The target is an ATP-binding protein from Ramlibacter, possibly a single domain of it: MQDLEFSLPATLADVAQATQRVRDWLPAWLDTGERDAVELALAEALTNIVEHGYAGLLPQDIRVRLVDRPGALEVDVWDRGHPIPLRRLEEADDTTFQFDPTDLEALPEGGMGLALIKAAFQEVRYRRRQGVNRLHLVRRM

The starting binder is a nanobody (VHH): EVQLVESGGGLVQTGDSLRLSCAASGSISPDYVAAWFRQAPGKQRELVARVFPNGSTGYADFAKVRFTISRDTAKQTVYLQMSSLRPEDTAVYYCAVISDRKLYWGQGTQVTVSS

Here is the predicted structure of the unmutated complex.
């Protein structure tokens, strides 16, 4: 299976189209309930970027990549909006932060999409470097 | 296997209220995420509201003022209180739960709002 990689404008209409495109690509080892969980989590992640990441900014494209590798699905989302407002992201150009996937109460109010992502993915990693935010997600078999 | 059963739908008039219920059968993790979606004829299914394990909620713009999601964890039941209903709220309403990284759907309950 070839990787899926694309960019989308930061609009809610394009988020809807992007999540459908991802769902159609998802590998066969995910059953229906697992595919639905991944799709919903990505829709919430992308919606958060559109509604909160680019609040007060000129929107820029969001880049998405999915990789089906042995034993895991990997997902990357890149944007240039405001970073997720976590305690560990107080300083710009900071190091990589690891989210605790079990600590849903640590999420800021504007980070509701991340809580849903944590419900669907075993590994969630977020970092900001040179003005680019990267969200990296892993779902294991 | 988890099964979700919605109830509380029906035919009502503009301005009425309805309370939808969604009861889960089977064992689900107490830290589940729950949501309500709706689908009008010929349209895509859209998120209405969601509630997370810590009690925080999120709503679509059309629902923020008029609808309230809640749950009773002991009964494994999720609710959607709908007020000031309008004809455009006419749709099949679906309950959804994420538990143990799987998403489960109910069969849906019809809500029809007459003018």
């Amino acid at each position: 299976m070839q990787d899926l990689e694309f960019s989308l404008p930061a609009t809610l209409a394009d988020v809807a189209q992007a999540t459908q495109r991802v769902r159609d690509w998802l590998p066969a080892w995910l059953d229906t309930g697992e595919r639905d969980a991944v799709e919903l989590a990505l829709a919430e992640a992308l919606t958060n970027i559109v509604e909160h990441g680019y609040a007060g900014l000129l929107p820029q494209d969001i880049r998405v990549r999915l990789v089906d590798r042995p034993g895991a699905l990997e997902v990357d989302v890149w944007d240039r909006g405001h970073p997720i407002p976590l305690r560990r992201l107080e300083e710009a150009d900071d190091t990589t932060f690891q989210f605790d996937p079990t600590d849903l109460e640590a999420l800021p109010e504007g980070g509701m999409g991340l809580a849903l992502i944590k419900a669907a993915f075993q590994e969630v990693r977020y970092r900001r470097r040179q003005g680019v935010n990267r969200l990296h997600l892993v779902r294991r078999m | 296997e988890v099964q979700l059963v919605e109830s509380g739908g029906g035919l009502v008039q503009t301005g009425d209220s309805l309370r939808l219920s969604c009861a889960a059968s089977g064992s689900i993790s107490p830290d589940y995420v729950a949501a309500w979606f709706r689908q009008a004829p010929g349209k895509q299914r859209e998120l209405v509201a969601r509630v997370f394990p810590n009690g925080s909620t999120g709503y679509a713009d059309f629902a923020k003022v008029r609808f309230t999601i809640s749950r009773d964890t002991a009964k494994q039941t999720v609710y959607l209180q709908m007020s000031s209903l309008r004809p455009e709220d006419t749709a099949v309403y679906y309950c959804a739960v994420i538990s143990d990284r799987k998403l489960y759907w109910g069969q849906g309950t019809q809500v029809t709002v007459s003018s």

The site is largely helical, taking in target residues from G33 to E44 and from A115 to A119. Around them lie D31 and G110 to G113 in loops, and R139 on a strand. Positions are numbered sequentially along each chain, not by an antibody scheme.

Every structure and binding change here is computed, not measured. Each design adds substitutions to the parent, the best sequence so far, and replaces it only by ranking higher.

## Positions 33 and 54

What happens with V33I in CDR1 and N54D in CDR2? The starting nanobody has no reliable pose, so neither old residue has known contacts. The design ranks higher and becomes the parent. I33 rests against target L116, while D54 finds no steady partner. Isoleucine's extra carbon may help it reach the leucine, though the two substitutions cannot be judged separately.

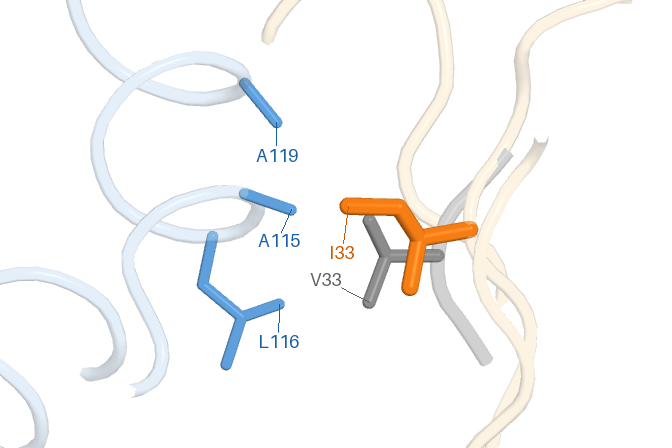
V33I near target A115, L116 and A119, with the old side chain gray, the new one orange and target residues blue. Dashes in these pictures mark polar contacts in a single prediction; the text follows the consensus of the predictions, so the two can differ.

## Positions 33 and 103

How does I33E fare alongside L103T in CDR3? I33 touches target L116, while L103 lies against target D36 and A37 and shares a backbone hydrogen bond with target G33. The pair is predicted to be strongly deleterious, and the model cannot place the binder reliably. Both substitutions make a nonpolar contact residue polar, so either could be responsible.

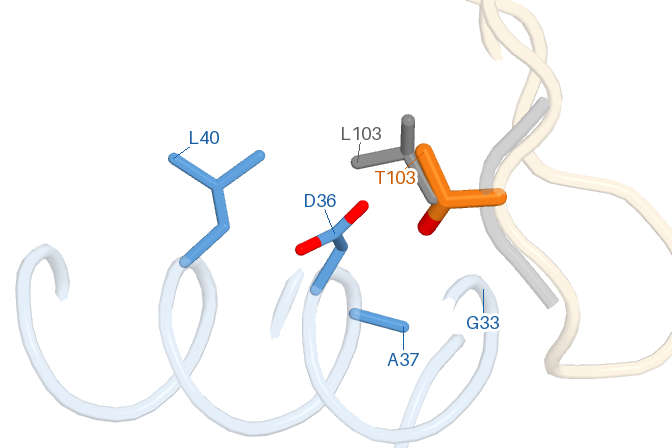
L103T laid onto the parent's pose, near target G33, D36, A37 and L40.

## Position 52

What does F52D do in CDR2? The phenylalanine sits against target A115. This design is far more likely to bind, by the model, and is carried forward. D52 only grazes A115, but binder I98 now meets target A119. Removing the bulky ring may let the binder settle closer to this helix.

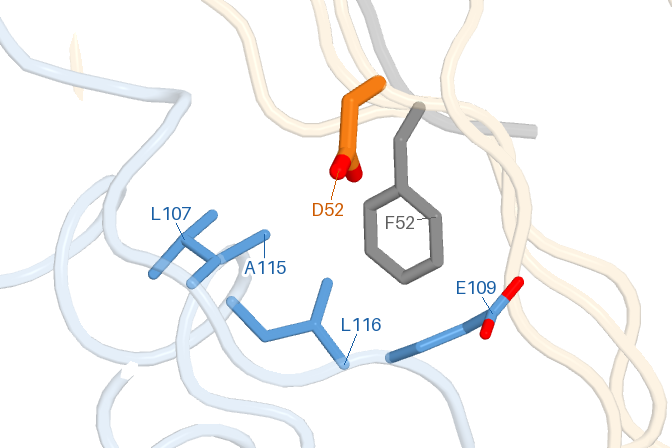
F52D among target L107, E109, A115 and L116.

## Positions 50 and 52

What follows from R50N and D52W together? R50, also in CDR2, leans on target L116, and D52 brushes A115. The design ranks far lower, with no dependable pose. Asparagine lacks arginine's reach and charge, while tryptophan returns a large ring to position 52. Either could explain the drop.

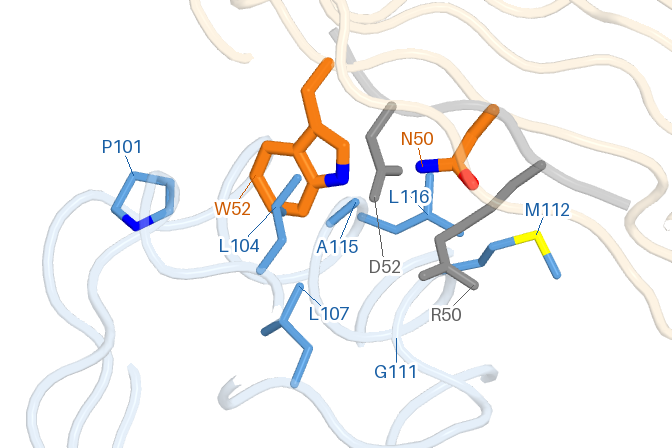
R50N and D52W near target L107, M112, A115 and L116.

## Position 101

What is the effect of R101G in CDR3? The arginine hydrogen-bonds to the backbone of target K118 and A119 and touches Q122, while its own backbone bonds to target R139. The substitution is predicted to strengthen binding, giving a new parent.

G101 keeps only the bond to R139. The pose shifts, bringing binder D52 against A115, while I98 and L103 loosen from target A119 and L40, respectively. The lost contacts do not explain a gain, but glycine may free the loop or remove a positive charge from near target K118 and R139.

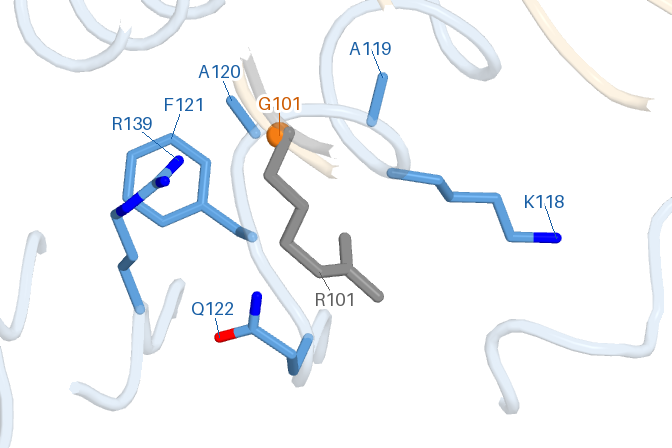
R101G beside target K118, A119, Q122 and R139.

## Positions 33 and 57

Where do I33N and T57V lead? I33 now rests on both A115 and L116 of the target, whereas T57 in CDR2 has no consistent contact. The model finds this design much less likely to bind and gives it no settled pose. A polar amide against two nonpolar side chains is the likelier cause, although T57V may contribute.

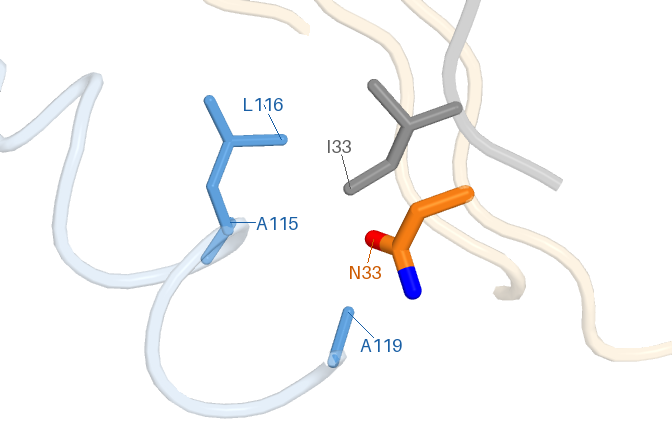
I33N facing target A115, L116 and A119.

## Positions 53 and 102

How do P53L in CDR2 and K102R in CDR3 compare with the parent? P53 skims target A115, and K102 forms a salt bridge with target D31 while lying against target G33. Together the substitutions are predicted to weaken binding greatly.

R102 keeps the salt bridge and touches target E34, while L53 has no steady partner. The binder moves: I98 gains target A119, but I33 and R50 leave L116, and framework W105 loses its hydrogen bond to target D36. Losing proline's rigidity or accommodating arginine's larger tip could each drive this shift.

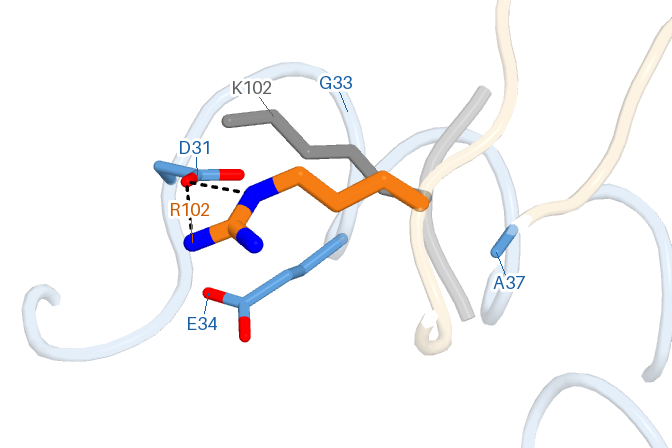
K102R near target D31, G33 and E34.

## Positions 52 and 98

What comes of D52L with I98V in CDR3? D52 contacts target A115, and I98 lightly touches L40, L116 and A119. This design ranks far below the parent. L52 still meets A115, and V98 grazes only L116 and A119. In a shifted pose, binder L47 and L103 gain target M112 and L40, respectively, but R50 leaves L116. The new nonpolar contacts apparently do not compensate, and neither substitution is isolated.

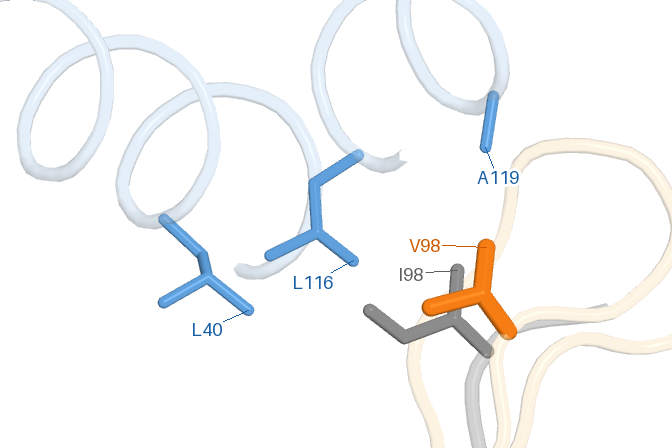
I98V near target L40, L116 and A119.

## Position 52

What if the only substitution is D52E? The aspartate lies against target A115. The change is predicted to be highly deleterious. E52 touches the same alanine, so the contacts offer no explanation. Since the charge is preserved, the extra methylene may simply put the carboxylate in a poorer place.

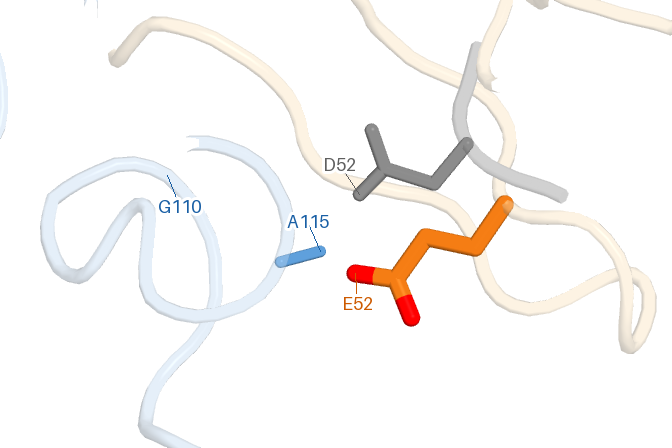
D52E beside target G110 and A115.

## Positions 52 and 102

How does the model treat D52S with K102L? D52 touches target A115, and K102 pairs with target D31. It predicts much weaker binding and finds no reliable pose. Leucine cannot form the salt bridge, and serine removes the charge at 52, so both are plausible causes.

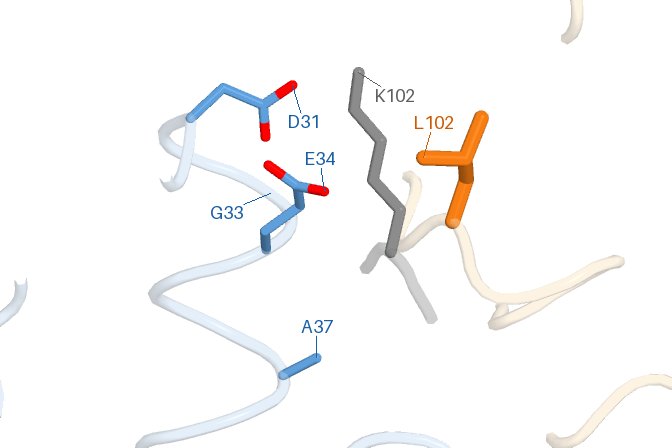
K102L laid onto the parent's pose, near target D31, G33 and E34.

## Position 103

What does L103G change? The leucine covers target D36 and A37, and its backbone bonds to target G33. The design is far less likely to bind, by the model, and has no trustworthy pose. Glycine could still make the backbone bond, which suggests that leucine matters for its side-chain packing or for steadying the loop.

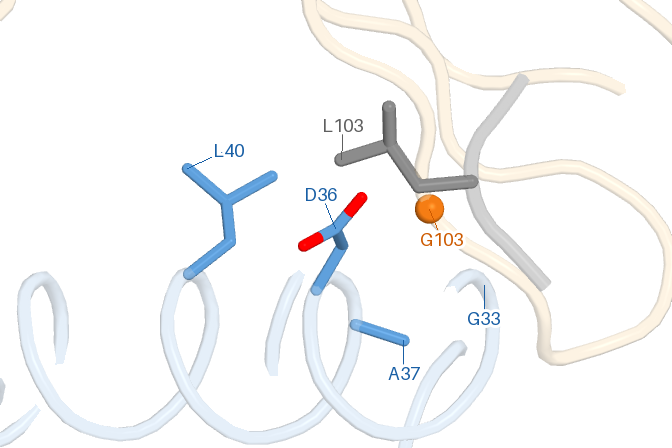
L103G near target G33, D36, A37 and L40.

## Positions 50 and 98

What results from R50F plus I98V? In this parent, R50 forms a salt bridge with target E44 and rests on L116, while I98 brushes L40, L116 and A119. The design ranks much lower.

F50 meets target M112 instead, as does binder L47, and V98 settles on A119. With this shift, D52 leaves A115 and W105 loses its bond to D36. The missing salt bridge is a likely cause, though I98V may share the blame.

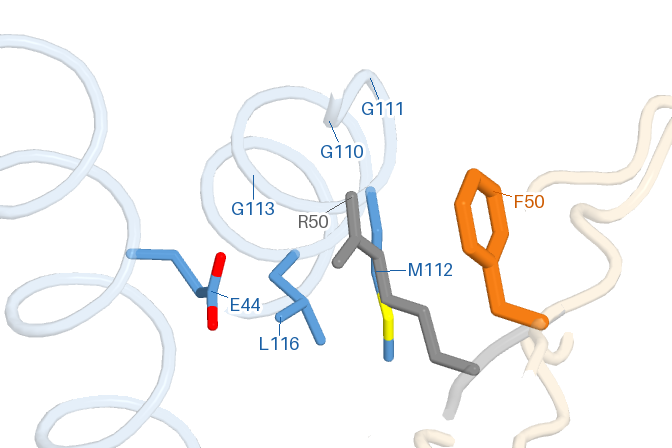
R50F near target E44, M112 and L116.

## Position 102

What does K102L do by itself? The lysine bridges to target D31 and touches target G33. Binding is predicted to weaken sharply, and no clear pose remains. This substitution is therefore enough for a large drop without D52S, probably because a nonpolar side chain cannot pair with D31.

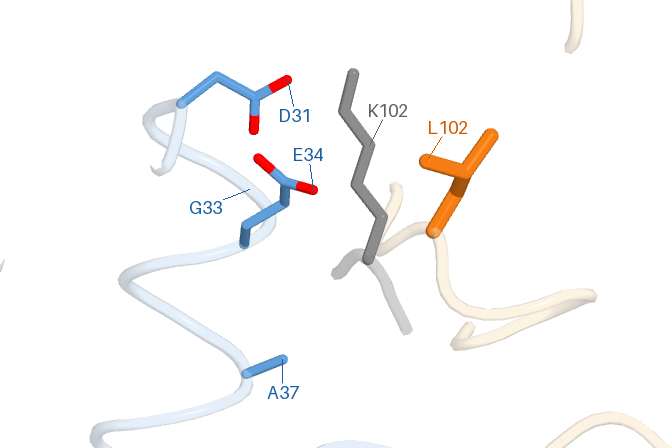
K102L alone, laid onto the parent's pose near target D31, G33 and E34.

## Position 50

How does R50Y fare? The arginine links to target E44 and leans on L116. Tyrosine here is predicted to be strongly deleterious.

Y50 lands on target A115 as the binder shifts. Binder L47, I98 and K102 gain packing on target L116, A119 and D31, respectively, but I33 leaves L116, D52 leaves A115 and W105 loses D36. As with phenylalanine, a neutral ring seems unable to hold the orientation that arginine supports.

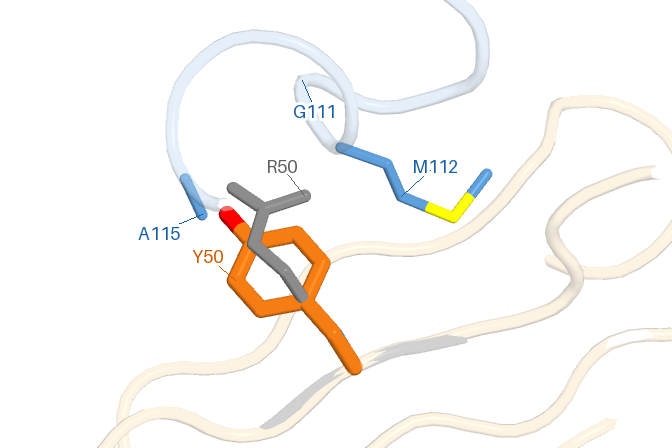
R50Y near target G111, M112 and A115, with the old binder laid onto the new pose.

## Positions 52 and 56

What about D52K with S56N in CDR2? D52 sits against target A115, and S56 against target G110. The design ranks far lower and cannot be placed with confidence. Lysine reverses the charge and adds length, while asparagine may crowd the glycine-rich target loop. Their effects cannot be separated.

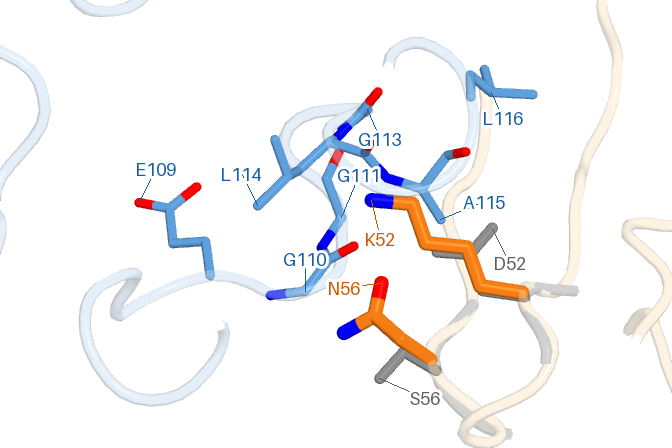
D52K and S56N laid onto the parent's pose, near target G110, G111 and A115.

## Positions 52 and 99

What happens when D52S accompanies S99L in CDR3? D52 contacts target A115, while S99 has no lasting partner. The design is less likely to bind, by the model, though the drop is smaller than for D52S with K102L. S52 only skims A115, and L99 makes no steady contact. Serine may fill aspartate's place incompletely, but an indirect effect of L99 is also possible.

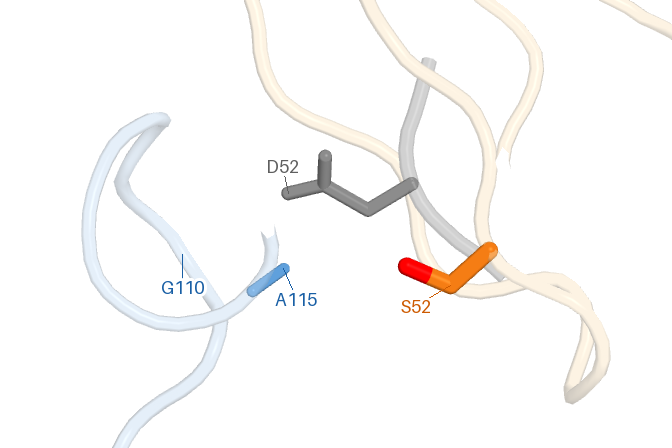
D52S beside target G110 and A115.

## Position 102

What is the result of K102Y? The lysine pairs with target D31 next to target G33. The substitution is predicted to weaken binding severely, leaving no dependable pose. Tyrosine can donate a hydrogen bond, but that apparently does not replace a positive charge on a flexible chain.

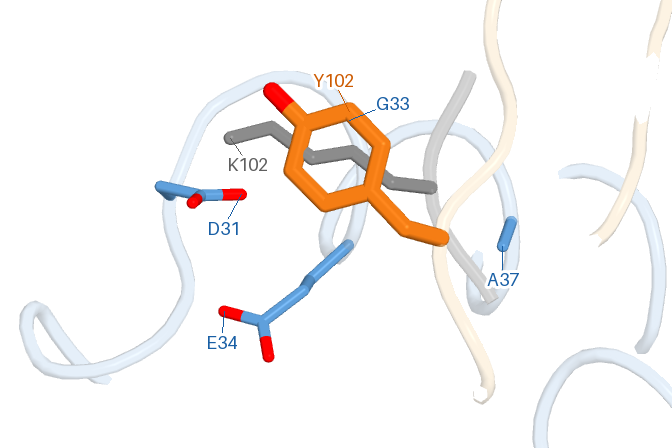
K102Y near target D31, G33 and E34.

## Position 102

And what does K102P do? Here too, the old residue touches target G33 and bridges to D31. The design ranks far lower, without a settled pose. Proline removes the charge, as leucine and tyrosine do, and may also distort the backbone beside binder L103.

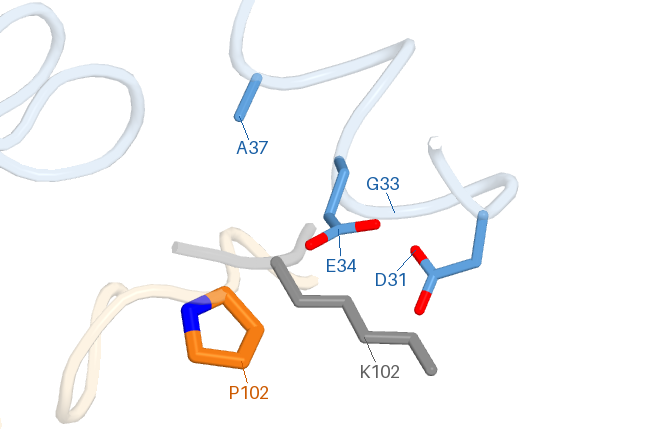
K102P near target D31, G33 and E34.

## The best design and what the target wants

The best design carries V33I, F52D, N54D and R101G, and ranks far above the start, with a confidently predicted interface: EVQLVESGGGLVQTGDSLRLSCAASGSISPDYIAAWFRQAPGKQRELVARVDPDGSTGYADFAKVRFTISRDTAKQTVYLQMSSLRPEDTAVYYCAVISDGKLYWGQGTQVTVSS

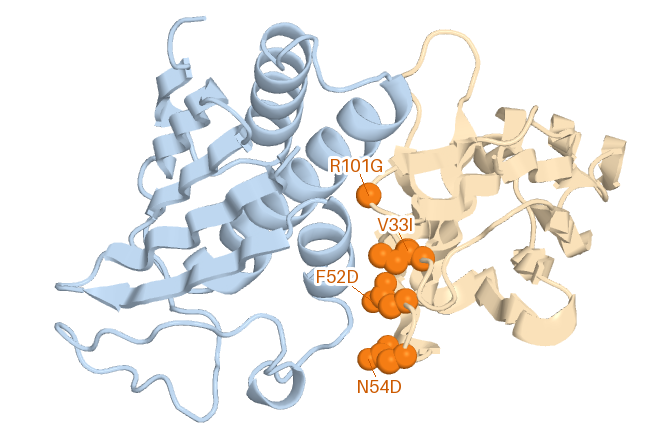
The whole final complex, with the target pale blue, the binder pale orange and side chains that differ from the start as orange spheres.

The predictions favor a nonpolar center flanked by salt bridges. Binder I33 covers target A115 and L116, and both designs that make it polar rank far lower, although each has a second substitution. R50 pairs with target E44 while resting on L116, and K102 pairs with target D31. Neutral replacements at either position fare poorly in the model, and even R102, tested only with P53L, brings no benefit.

At binder position 52, the predictions favor short, acidic aspartate against target A115, clearly ahead of both phenylalanine and glutamate. At 101 they favor glycine over arginine, keeping just the backbone bond to target R139. Position 103 suits leucine, which packs on target D36 and A37 and bonds through its backbone to target G33. Binder S56 on target G110, framework F37 on target L40 and W105 bonded to target D36 complete the interface, though none is tested alone.

The changes to avoid, by these predictions, are removing either positive charge, adding bulk at 52, stripping the side chain from 103 and trading established contacts for nonpolar ones in a shifted pose.